# A minibinder interface on UPF0102 protein CO102_01270

A loop phenylalanine, set among nonpolar and charged side chains, marks the site studied on the target, UPF0102 protein CO102_01270 from Candidatus Brennerbacteria. All structures and binding effects described here came from prediction, and none was measured.

Target sequence: MKNDIGALGEGAAVQFLKRKGYTIVARNFRTKIGELDIICRKGDTIIFVEVKALQMYGADTPDNDFLPEMHFTPSKFHKMQRTALLYCKQNRINPECSMRFDLIAIDADENGNAKDIRHYENLGE

Starting design, a 67-residue minibinder: MPLDPDRDVAAVALEFLRSGAWREMSDEEFERALARIAARLGSMGSFILRVLRDERERWRRRARRRR

Predicted starting complex, target first:
Amino acid sequence: MKNDIGALGEGAAVQFLKRKGYTIVARNFRTKIGELDIICRKGDTIIFVEVKALQMYGADTPDNDFLPEMHFTPSKFHKMQRTALLYCKQNRINPECSMRFDLIAIDADENGNAKDIRHYENLGE
Amino acid sequence: MPLDPDRDVAAVALEFLRSGAWREMSDEEFERALARIAARLGSMGSFILRVLRDERERWRRRARRRR
């Protein structure tokens, strides 16, 4: 089974966003130049969310390789931004909507259950 | 020195995390260290600072719970 932790992480992120009052608009939007994991709305803002999840295998001490946030790079962010513009054009999103980019980082236990969820709102620009 | 932005973000943050010194710094020392890191990271600096602050706070909470 491929991408089990990624799929479980995305599912956990969706439930987390719903609990915080976001409306899920789309998932797994893919283009030739990039991907968008979750697209949601809150008020007049359309939010593009990247999900990074890592599974913890008994390691208790944080290490640079165990922070899912560290897998989010400027290159990935630029790809998100470009892909988001394609999404908005393709779906005729109201040009008055504000755009926002978020990251959700998830630590998963050995069973794939979300142990900790961290939400970083309004990345970079 | 010309630097690759993706490698700079990862390398600077990883070096700091691997040092471990951030766990025992005073709050003032920690914020000064973060300011130096942010000066090197450009547009990703604010995100990386949020990550590093969050990690230190989480580590402190875990350390208290393990006593």
């Amino acid at each position: 089974m491929k991408n089990d932790i990624g799929a479980l992480g995305e599912g956990a992120a969706v439930q987390f966003l719903k609990r915080k009052g976001y409306t899920i608009v789309a998932r797994n939007f893919r283009t030739k130049i990039g991907e968008l994991d979750i697209i949601c709305r809150k008020g007049d803002t359309i939010i593009f969310v990247e999900v990074k999840a890592l599974q913890m295998y008994g390691a208790d001490t944080p290490d640079n390789d165990f922070l899912p946030e560290m897998h989010f790079t400027p290159s990935k962010f630029h790809k998100m931004q470009r892909t988001a513009l394609l999404y908005c054009k393709q779906n005729r999103i109201n040009p008055e909507c504000s755009m926002r980019f978020d990251l959700i980082a998830i630590d998963a236990d050995e069973n794939g259950n979300a142990k900790d969820i961290r939400h970083y709102e309004n990345l970079g620009e | 020195m010309p630097l690759d932005p993706d490698r700079d973000v990862a390398a600077v943050a990883l070096e700091f995390l691997r040092s471990g010194a951030w766990r025992e710094m005073s709050d003032e020392e920690f914020e000064r260290a973060l300011a130096r890191i942010a000066a090197r990271l450009g547009s990703m600096g604010s995100f990386i600072l949020r990550v590093l602050r969050d990690e230190r706070e989480r580590w402190r909470r875990r350390a208290r719970r393990r006593r």

That phenylalanine, target Phe72, initially lay against Met44 and Phe47 of the binder's third helix, which also reached the strands bearing target Arg118 and Tyr120. The binder's first helix crossed target Met70, Pro74 and Ser75. Each trial introduced mutations into the incumbent, the best binder up to that point, and was judged against it.

## Binder helices 1 and 3 across the site

Trial 1 changed Leu14 to Phe, Met44 to Lys and Arg58 to Ala. Leu14 had rested against target Asn64, and Met44 against target Phe72 and Pro74, while Arg58 formed salt bridges with target Asp107 and Asp116. The variant showed greatly reduced predicted binding and could not be placed reliably. Putting a charge on a nonpolar patch and removing salt bridges were both plausible causes.

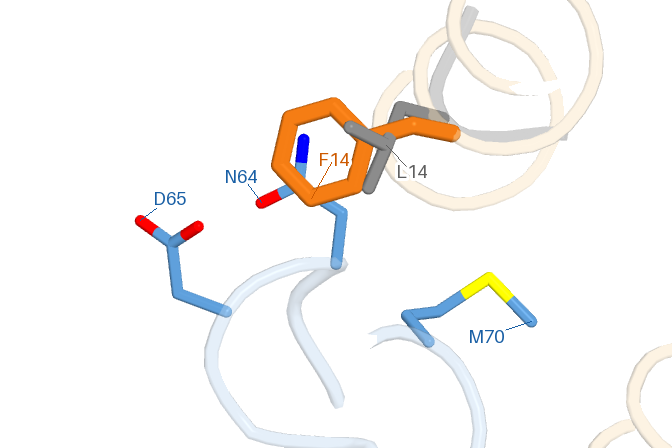
Leu14 to Phe, overlaid on the earlier pose near target Asn64, Asp65 and Met70, with the old side chain gray, the new one orange and target residues blue. Each close-up shows one of several predicted models, with close polar atoms joined by dashes; a bond that most other predictions lack is treated as absent in the text.

Trial 2 changed Arg18 to Met and Met44 to Val, which had contacted target Asn64 and the target's Phe72–Pro74 patch, respectively. The predicted advantage went to the incumbent. Met18 had no persistent partner, whereas Val44 kept the patch and added target Phe77. Losing the Asn64 contact may have mattered, or a β-branched valine may have suited helix 3 poorly.

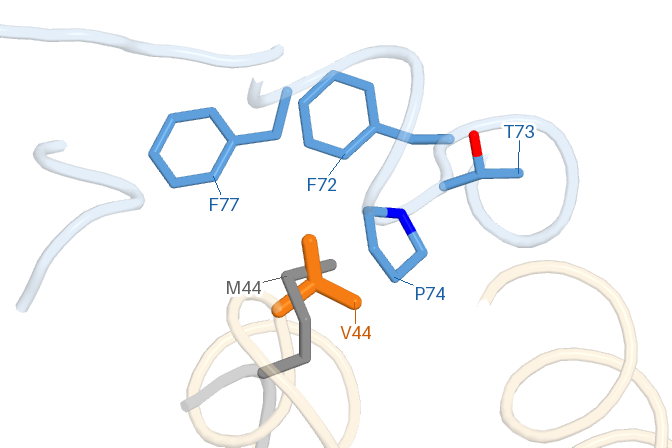
Met44 to Val, with target Phe72, Thr73, Pro74 and Phe77.

Trial 3 modeled Leu17 to Val, Arg58 to Val and Arg62 to Lys. Leu17 had grazed target Asn64 and Leu67, Arg62 had grazed target Pro62, and Arg58 had bridged the two target aspartates. The set appeared to impair predicted binding severely, leaving no dependable pose. As in trial 1, the removal of Arg58 was a suspect, since valine cannot pair with a carboxylate.

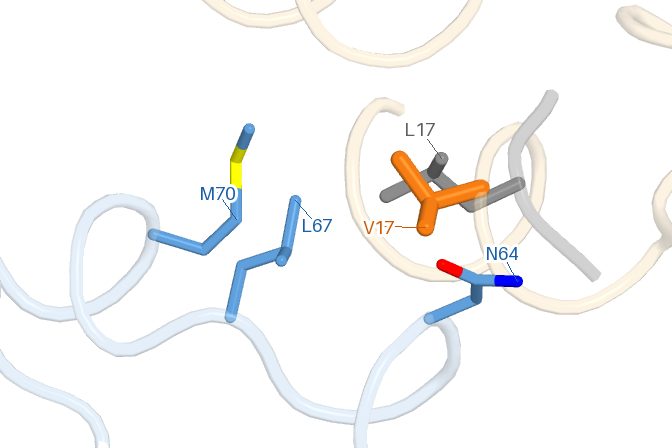
Leu17 to Val, with target Asn64, Leu67 and Met70.

Trial 4 changed Pro5 to Leu and Phe47 to Tyr. Pro5 had skimmed target Pro74, and Phe47 had nestled among target Phe72, Leu103, Tyr120 and Leu123. The variant showed essentially unchanged predicted binding and was not kept. Leu5 made no lasting contact. Tyr47 lost Leu103 but retained the others and hydrogen-bonded to the backbone of target Glu69, perhaps an even trade.

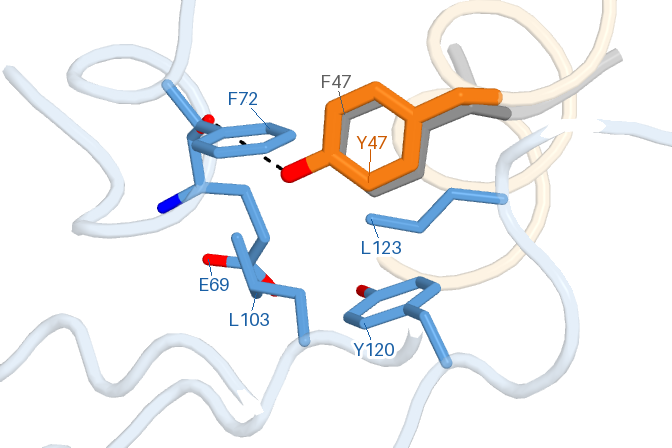
Phe47 to Tyr, with target Glu69, Phe72, Leu103, Tyr120 and Leu123.

## Target Pro74, Met70 and the charged edge

Trial 5 changed Pro5 to Glu and Glu55 to His, the former lying at the fringe of target Pro74 and the latter against target Leu67. The predicted advantage went to the variant, which became the incumbent. Glu5 settled against Pro74, and His55 kept Leu67. Either the fuller contact or the removal of an acid beside a leucine could have helped. Binder Arg66 no longer lay against target Asp60, and Arg58's salt bridges were absent from this model.

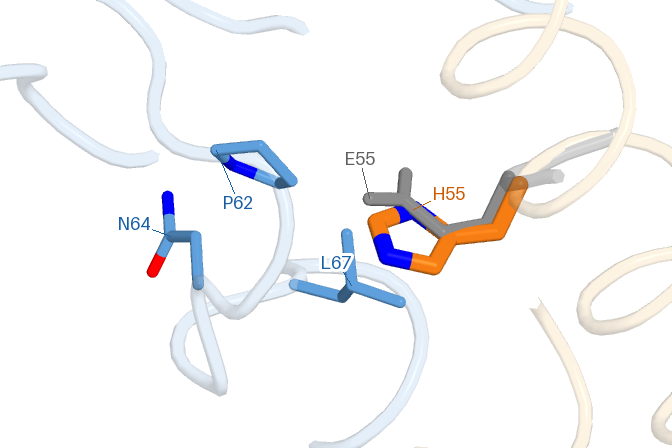
Glu55 to His, with target Pro62, Asn64 and Leu67.

Trial 6 modeled Ala13 to Val and Ser46 to Ile. Ala13 had touched target Met70, and Ser46 had hydrogen-bonded to the backbone of target Glu125. The pair appeared to leave predicted binding about the same, and the incumbent stayed. Val13 kept Met70, while Ile46, lacking a hydroxyl, only brushed Glu125. That hydrogen bond was either of modest value or offset by the valine.

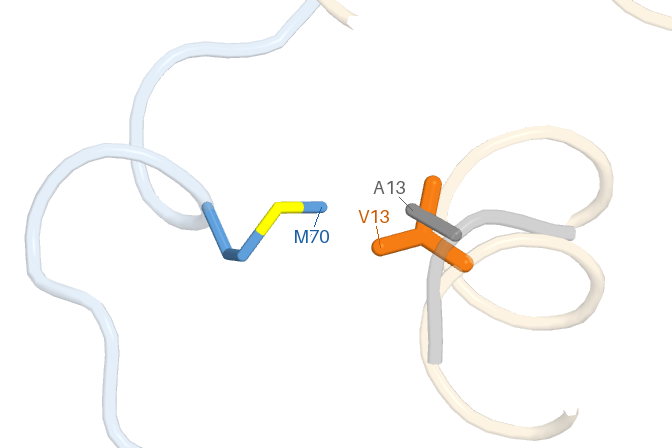
Ala13 to Val, with target Met70.

Trial 7 changed Glu5 to Tyr and Arg58 to Asp. Glu5 had contacted target Pro74, and Arg58 had lain along target Arg118 despite their shared charge. The variant showed reduced predicted binding. Tyr5 still met Pro74, but Asp58 sat close to target Asp116, where repulsion was likely. Binder Met44 also lost a contact with target Thr73.

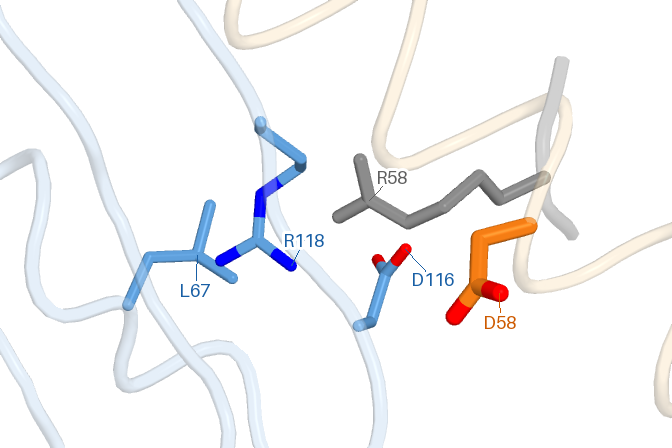
Arg58 to Asp, with target Leu67, Asp116 and Arg118.

Trial 8 changed Glu5 to Phe and Arg23 to His, which had touched target Pro74 and Asp63, respectively. The prediction favored the incumbent. Phe5 retained Pro74, and binder Asp6 gained a hydrogen bond to target Thr73, but His23 lost touch with the target. Removing a positive charge beside Asp63 may have been costly, as may losing the glutamate.

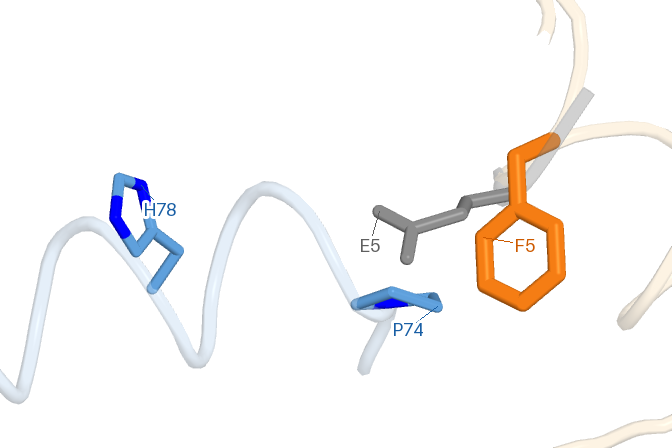
Glu5 to Phe, with target Pro74 and His78.

Trial 9 modeled Glu5 to Gln and Arg58 to His, replacing the side chains against target Pro74 and Arg118. The pair appeared to impair predicted binding. Gln5 no longer held Pro74, and His58 only grazed target Asp116. Both mutations removed a charge and thinned the interface, so either could have been responsible.

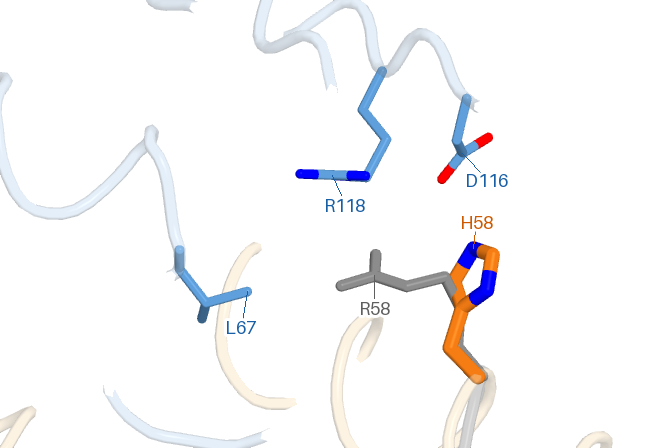
Arg58 to His, with target Leu67, Asp116 and Arg118.

Trial 10 changed Asp6 to Arg and Arg58 to Tyr. Asp6 had contacted target Thr73 and Ser75, hydrogen-bonding to the Ser75 backbone, while Arg58 adjoined target Arg118. The variant showed sharply reduced predicted binding, and its position was uncertain. A short carboxylate is well suited to accepting hydrogen bonds near the start of a helix, a role arginine probably could not fill.

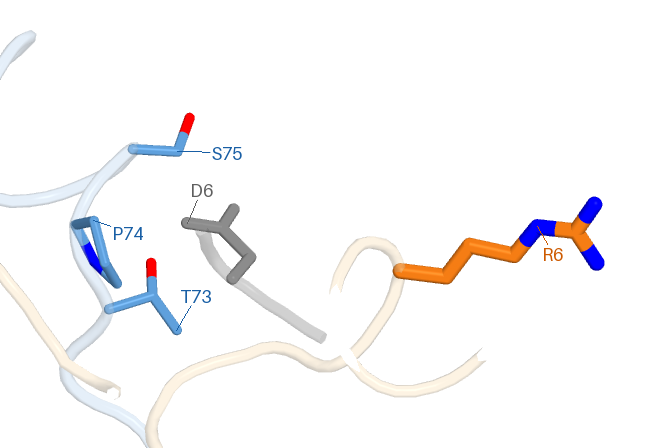
Asp6 to Arg, overlaid on the earlier pose beside target Thr73, Pro74 and Ser75.

Trial 11 changed Phe47 to Tyr, Val51 to Gln and Arg58 to Gln. Phe47 had occupied the cluster around target Phe72, Val51 had met target Glu69, Met70 and Tyr120, and Arg58 had flanked target Arg118. The incumbent held a large predicted advantage, and no trustworthy complex emerged. Because Tyr47 had been tolerated in trial 4, suspicion fell on the glutamines, one of which replaced a compact nonpolar contact.

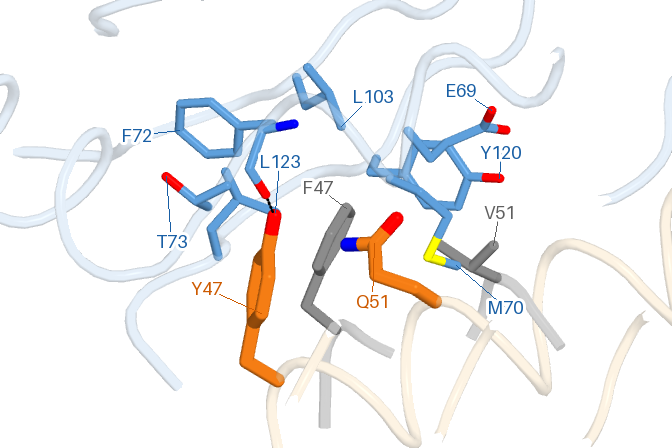
Phe47 to Tyr and Val51 to Gln, with target residues including Glu69, Met70, Phe72 and Tyr120.

Trial 12 modeled Leu14 to Gly and Leu52 to Phe. Leu14 now only brushed target Asp65, and Leu52 had no regular partner. The pair appeared to enhance predicted binding and was carried forward. Gly14 made no contact, but Phe52 reached target Met70 as binder Ala13 left it, and binder Arg58 regained its salt bridge to target Asp107. Aromatic rings associate well with methionine, a possible explanation, although the glycine's share was unknown.

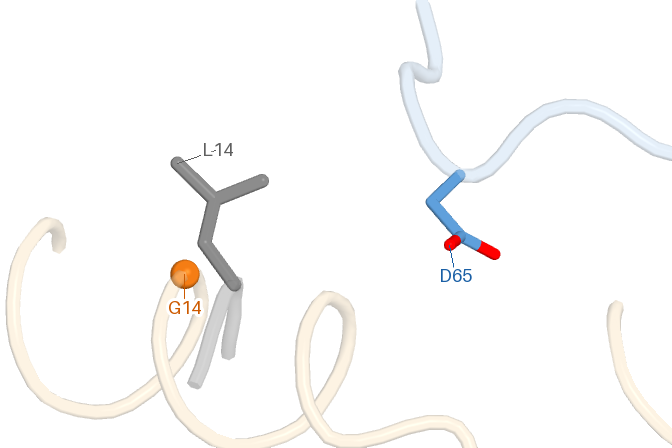
Leu14 to Gly, with target Asp65.

Trial 13 changed Glu5 to Val and Trp22 to His. Glu5 had rested against target Pro74, and Trp22 had skimmed target Asp65. The variant showed much weaker predicted binding. Val5 only grazed Pro74, His22 made no lasting contact, and binder Arg58 lost target Asp107, although binder Asp6 gained a hydrogen bond to target Thr73. These shifts hardly explained so large a drop; the tryptophan may have supported the binder's own fold.

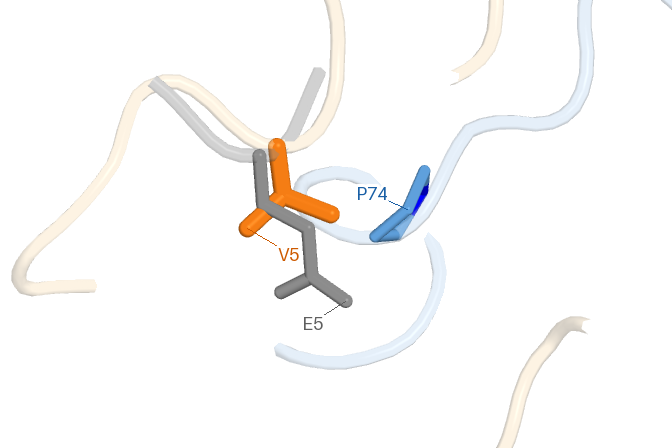
Glu5 to Val, with target Pro74.

## The target's Phe72 cluster and its surroundings

Trial 14 changed Phe47 to Asp, His55 to Asp and Arg58 to His. Phe47 had filled the target's Phe72 cluster, His55 had covered target Leu67, and Arg58 had again bridged target Asp107 and Asp116. The prediction strongly favored the incumbent, and the variant found no reliable placement. Carboxylates against nonpolar surfaces probably carried a heavy desolvation cost, compounded by the lost arginine.

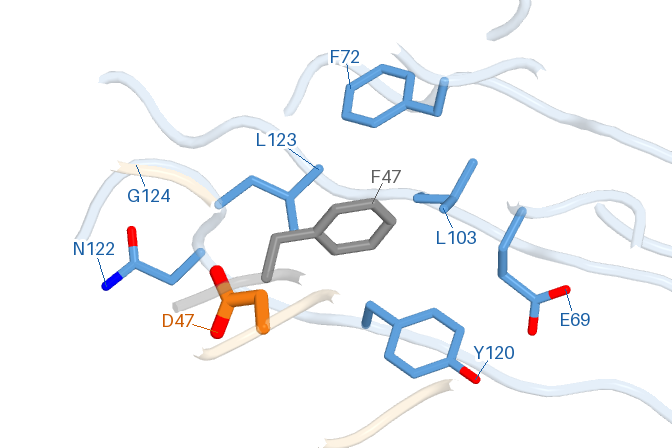
Phe47 to Asp, with target residues including Phe72, Leu103, Tyr120 and Leu123.

Trial 15 modeled Leu3 to Thr, Asp8 to Ser and Ile48 to Leu. Leu3 had brushed target Ser75, Asp8 had no consistent partner, and Ile48 had only just reached target Met70. The set appeared to enhance predicted binding and became the incumbent. Thr3 and Ser8 were as peripheral as their predecessors, whereas Leu48 fitted against Met70. Leucine's different branching offered the simplest explanation, though it was not tested alone.

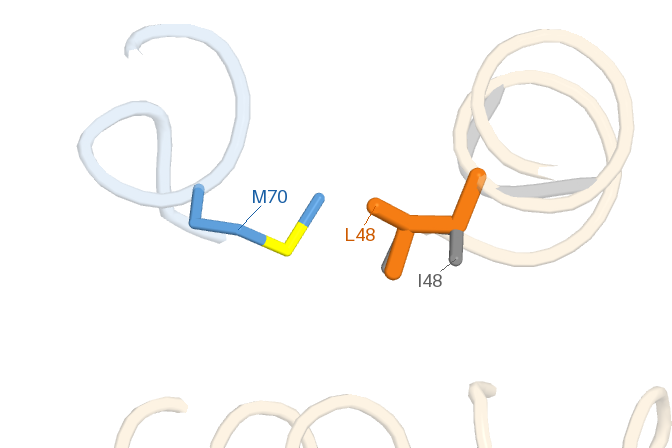
Ile48 to Leu, with target Met70.

Trial 16 changed Met1 to Pro, Pro2 to Leu and Leu49 to His, at positions that had not engaged the target. The variant showed effectively unchanged predicted binding and was set aside. The new side chains also stayed clear of the target, which probably accounted for the result.

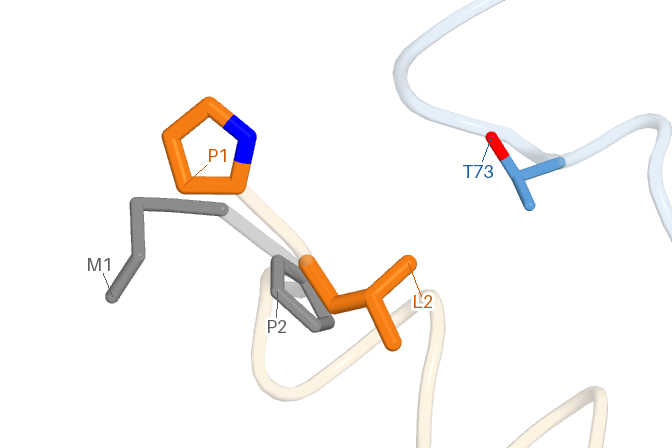
Met1 to Pro and Pro2 to Leu, with target Thr73.

Trial 17 changed Asp6 to Leu and Phe47 to Asp. Asp6 had hydrogen-bonded to target Ser75, and Phe47 had contacted target Glu69, Phe72, Leu103, Tyr120 and Leu123. The predicted advantage lay heavily with the incumbent, and the variant could not be positioned with confidence. Both sites were plausibly mismatched, with a hydrocarbon facing hydrogen-bond donors and an acid facing nonpolar side chains.

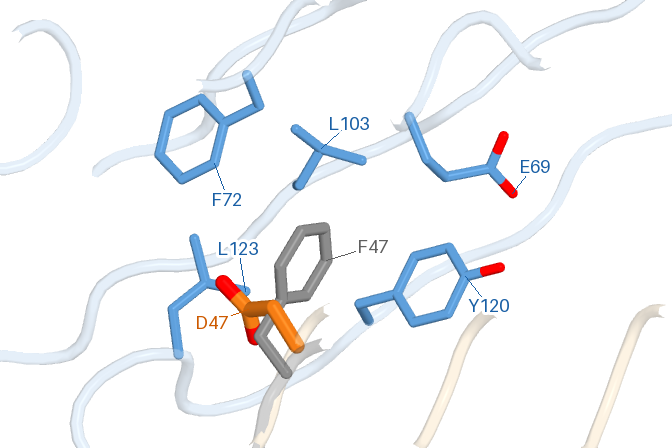
Phe47 to Asp, overlaid on the earlier pose among target Glu69, Phe72, Leu103, Tyr120 and Leu123.

## The rim at target Thr73 and His78

Trial 18 modeled Pro2 to Leu and Ser43 to Glu. Pro2 had no partner, and Ser43, in a loop, had grazed target Pro74. The pair appeared to leave predicted binding unaffected and was not adopted. Leu2 stayed free, Glu43 met target His78 and hydrogen-bonded to it, and binder Arg23 formed a salt bridge with target Asp63. Competition from water may have limited the value of these peripheral polar contacts.

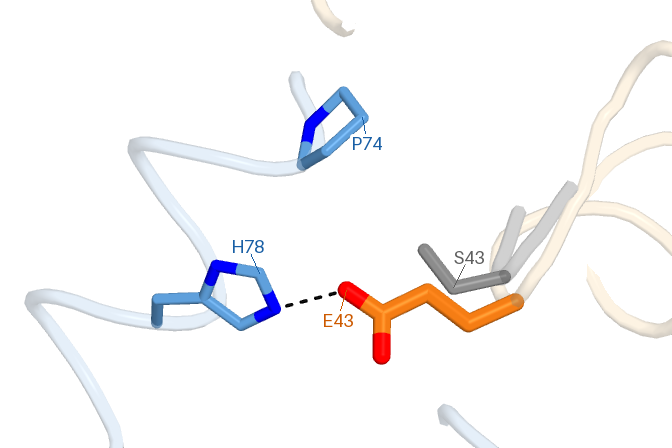
Ser43 to Glu, with target Pro74 and His78.

Trial 19 changed Ala10 to Gln and Gly45 to Ala, neither of which had made sustained contact with the target. The variant showed about the same predicted binding, and the incumbent remained. Gln10 skimmed target Met70 and Thr73, probably too lightly to matter, and Ala45 stayed uninvolved.

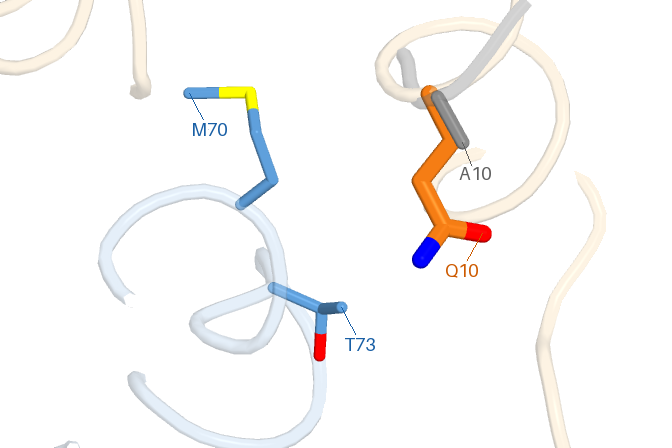
Ala10 to Gln, with target Met70 and Thr73.

## The complete interface

The best design was that of trial 15, which was predicted to bind far better than the start, through a confidently modeled interface. It carried Leu3 to Thr, Pro5 to Glu, Asp8 to Ser, Leu14 to Gly, Ile48 to Leu, Leu52 to Phe and Glu55 to His.

Final design: MPTDEDRSVAAVAGEFLRSGAWREMSDEEFERALARIAARLGSMGSFLLRVFRDHRERWRRRARRRR

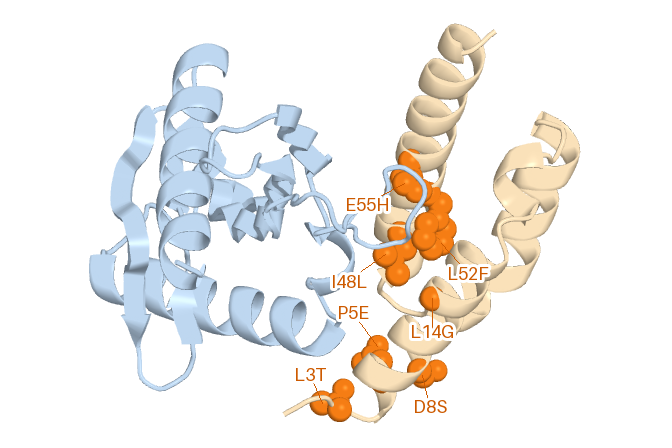
The final complex, with the target pale blue, the binder pale orange and side chains differing from the start as orange spheres.

Because mutations always came in groups, individual preferences remained inferences. The predictions favored an aromatic residue at binder position 47, Phe or possibly Tyr, against target Phe72, Tyr120 and Leu123, flanked by nonpolar Met44 and Val51. They also favored hydrophobic cover for target Met70, supplied in the final model by binder Leu17, Leu48 and Val51; the contact made earlier by Phe52 was no longer evident. Binder His55 suited target Leu67.

On helix 1, the predictions favored Asp6 for hydrogen bonding to target Ser75, with Glu5 and Val9 against target Pro74. Binder Arg58 was best retained near target Asp107, Asp116 and Arg118: every variant lacking it fared worse, even though its salt bridges came and went and were absent at the end. Added polar contacts at the rim brought no clear predicted gain. The changes to avoid were those seen in the weakest predicted binders, notably charge at positions 44 and 47, a polar residue at 51, and the loss of Asp6, Arg58 or possibly Trp22.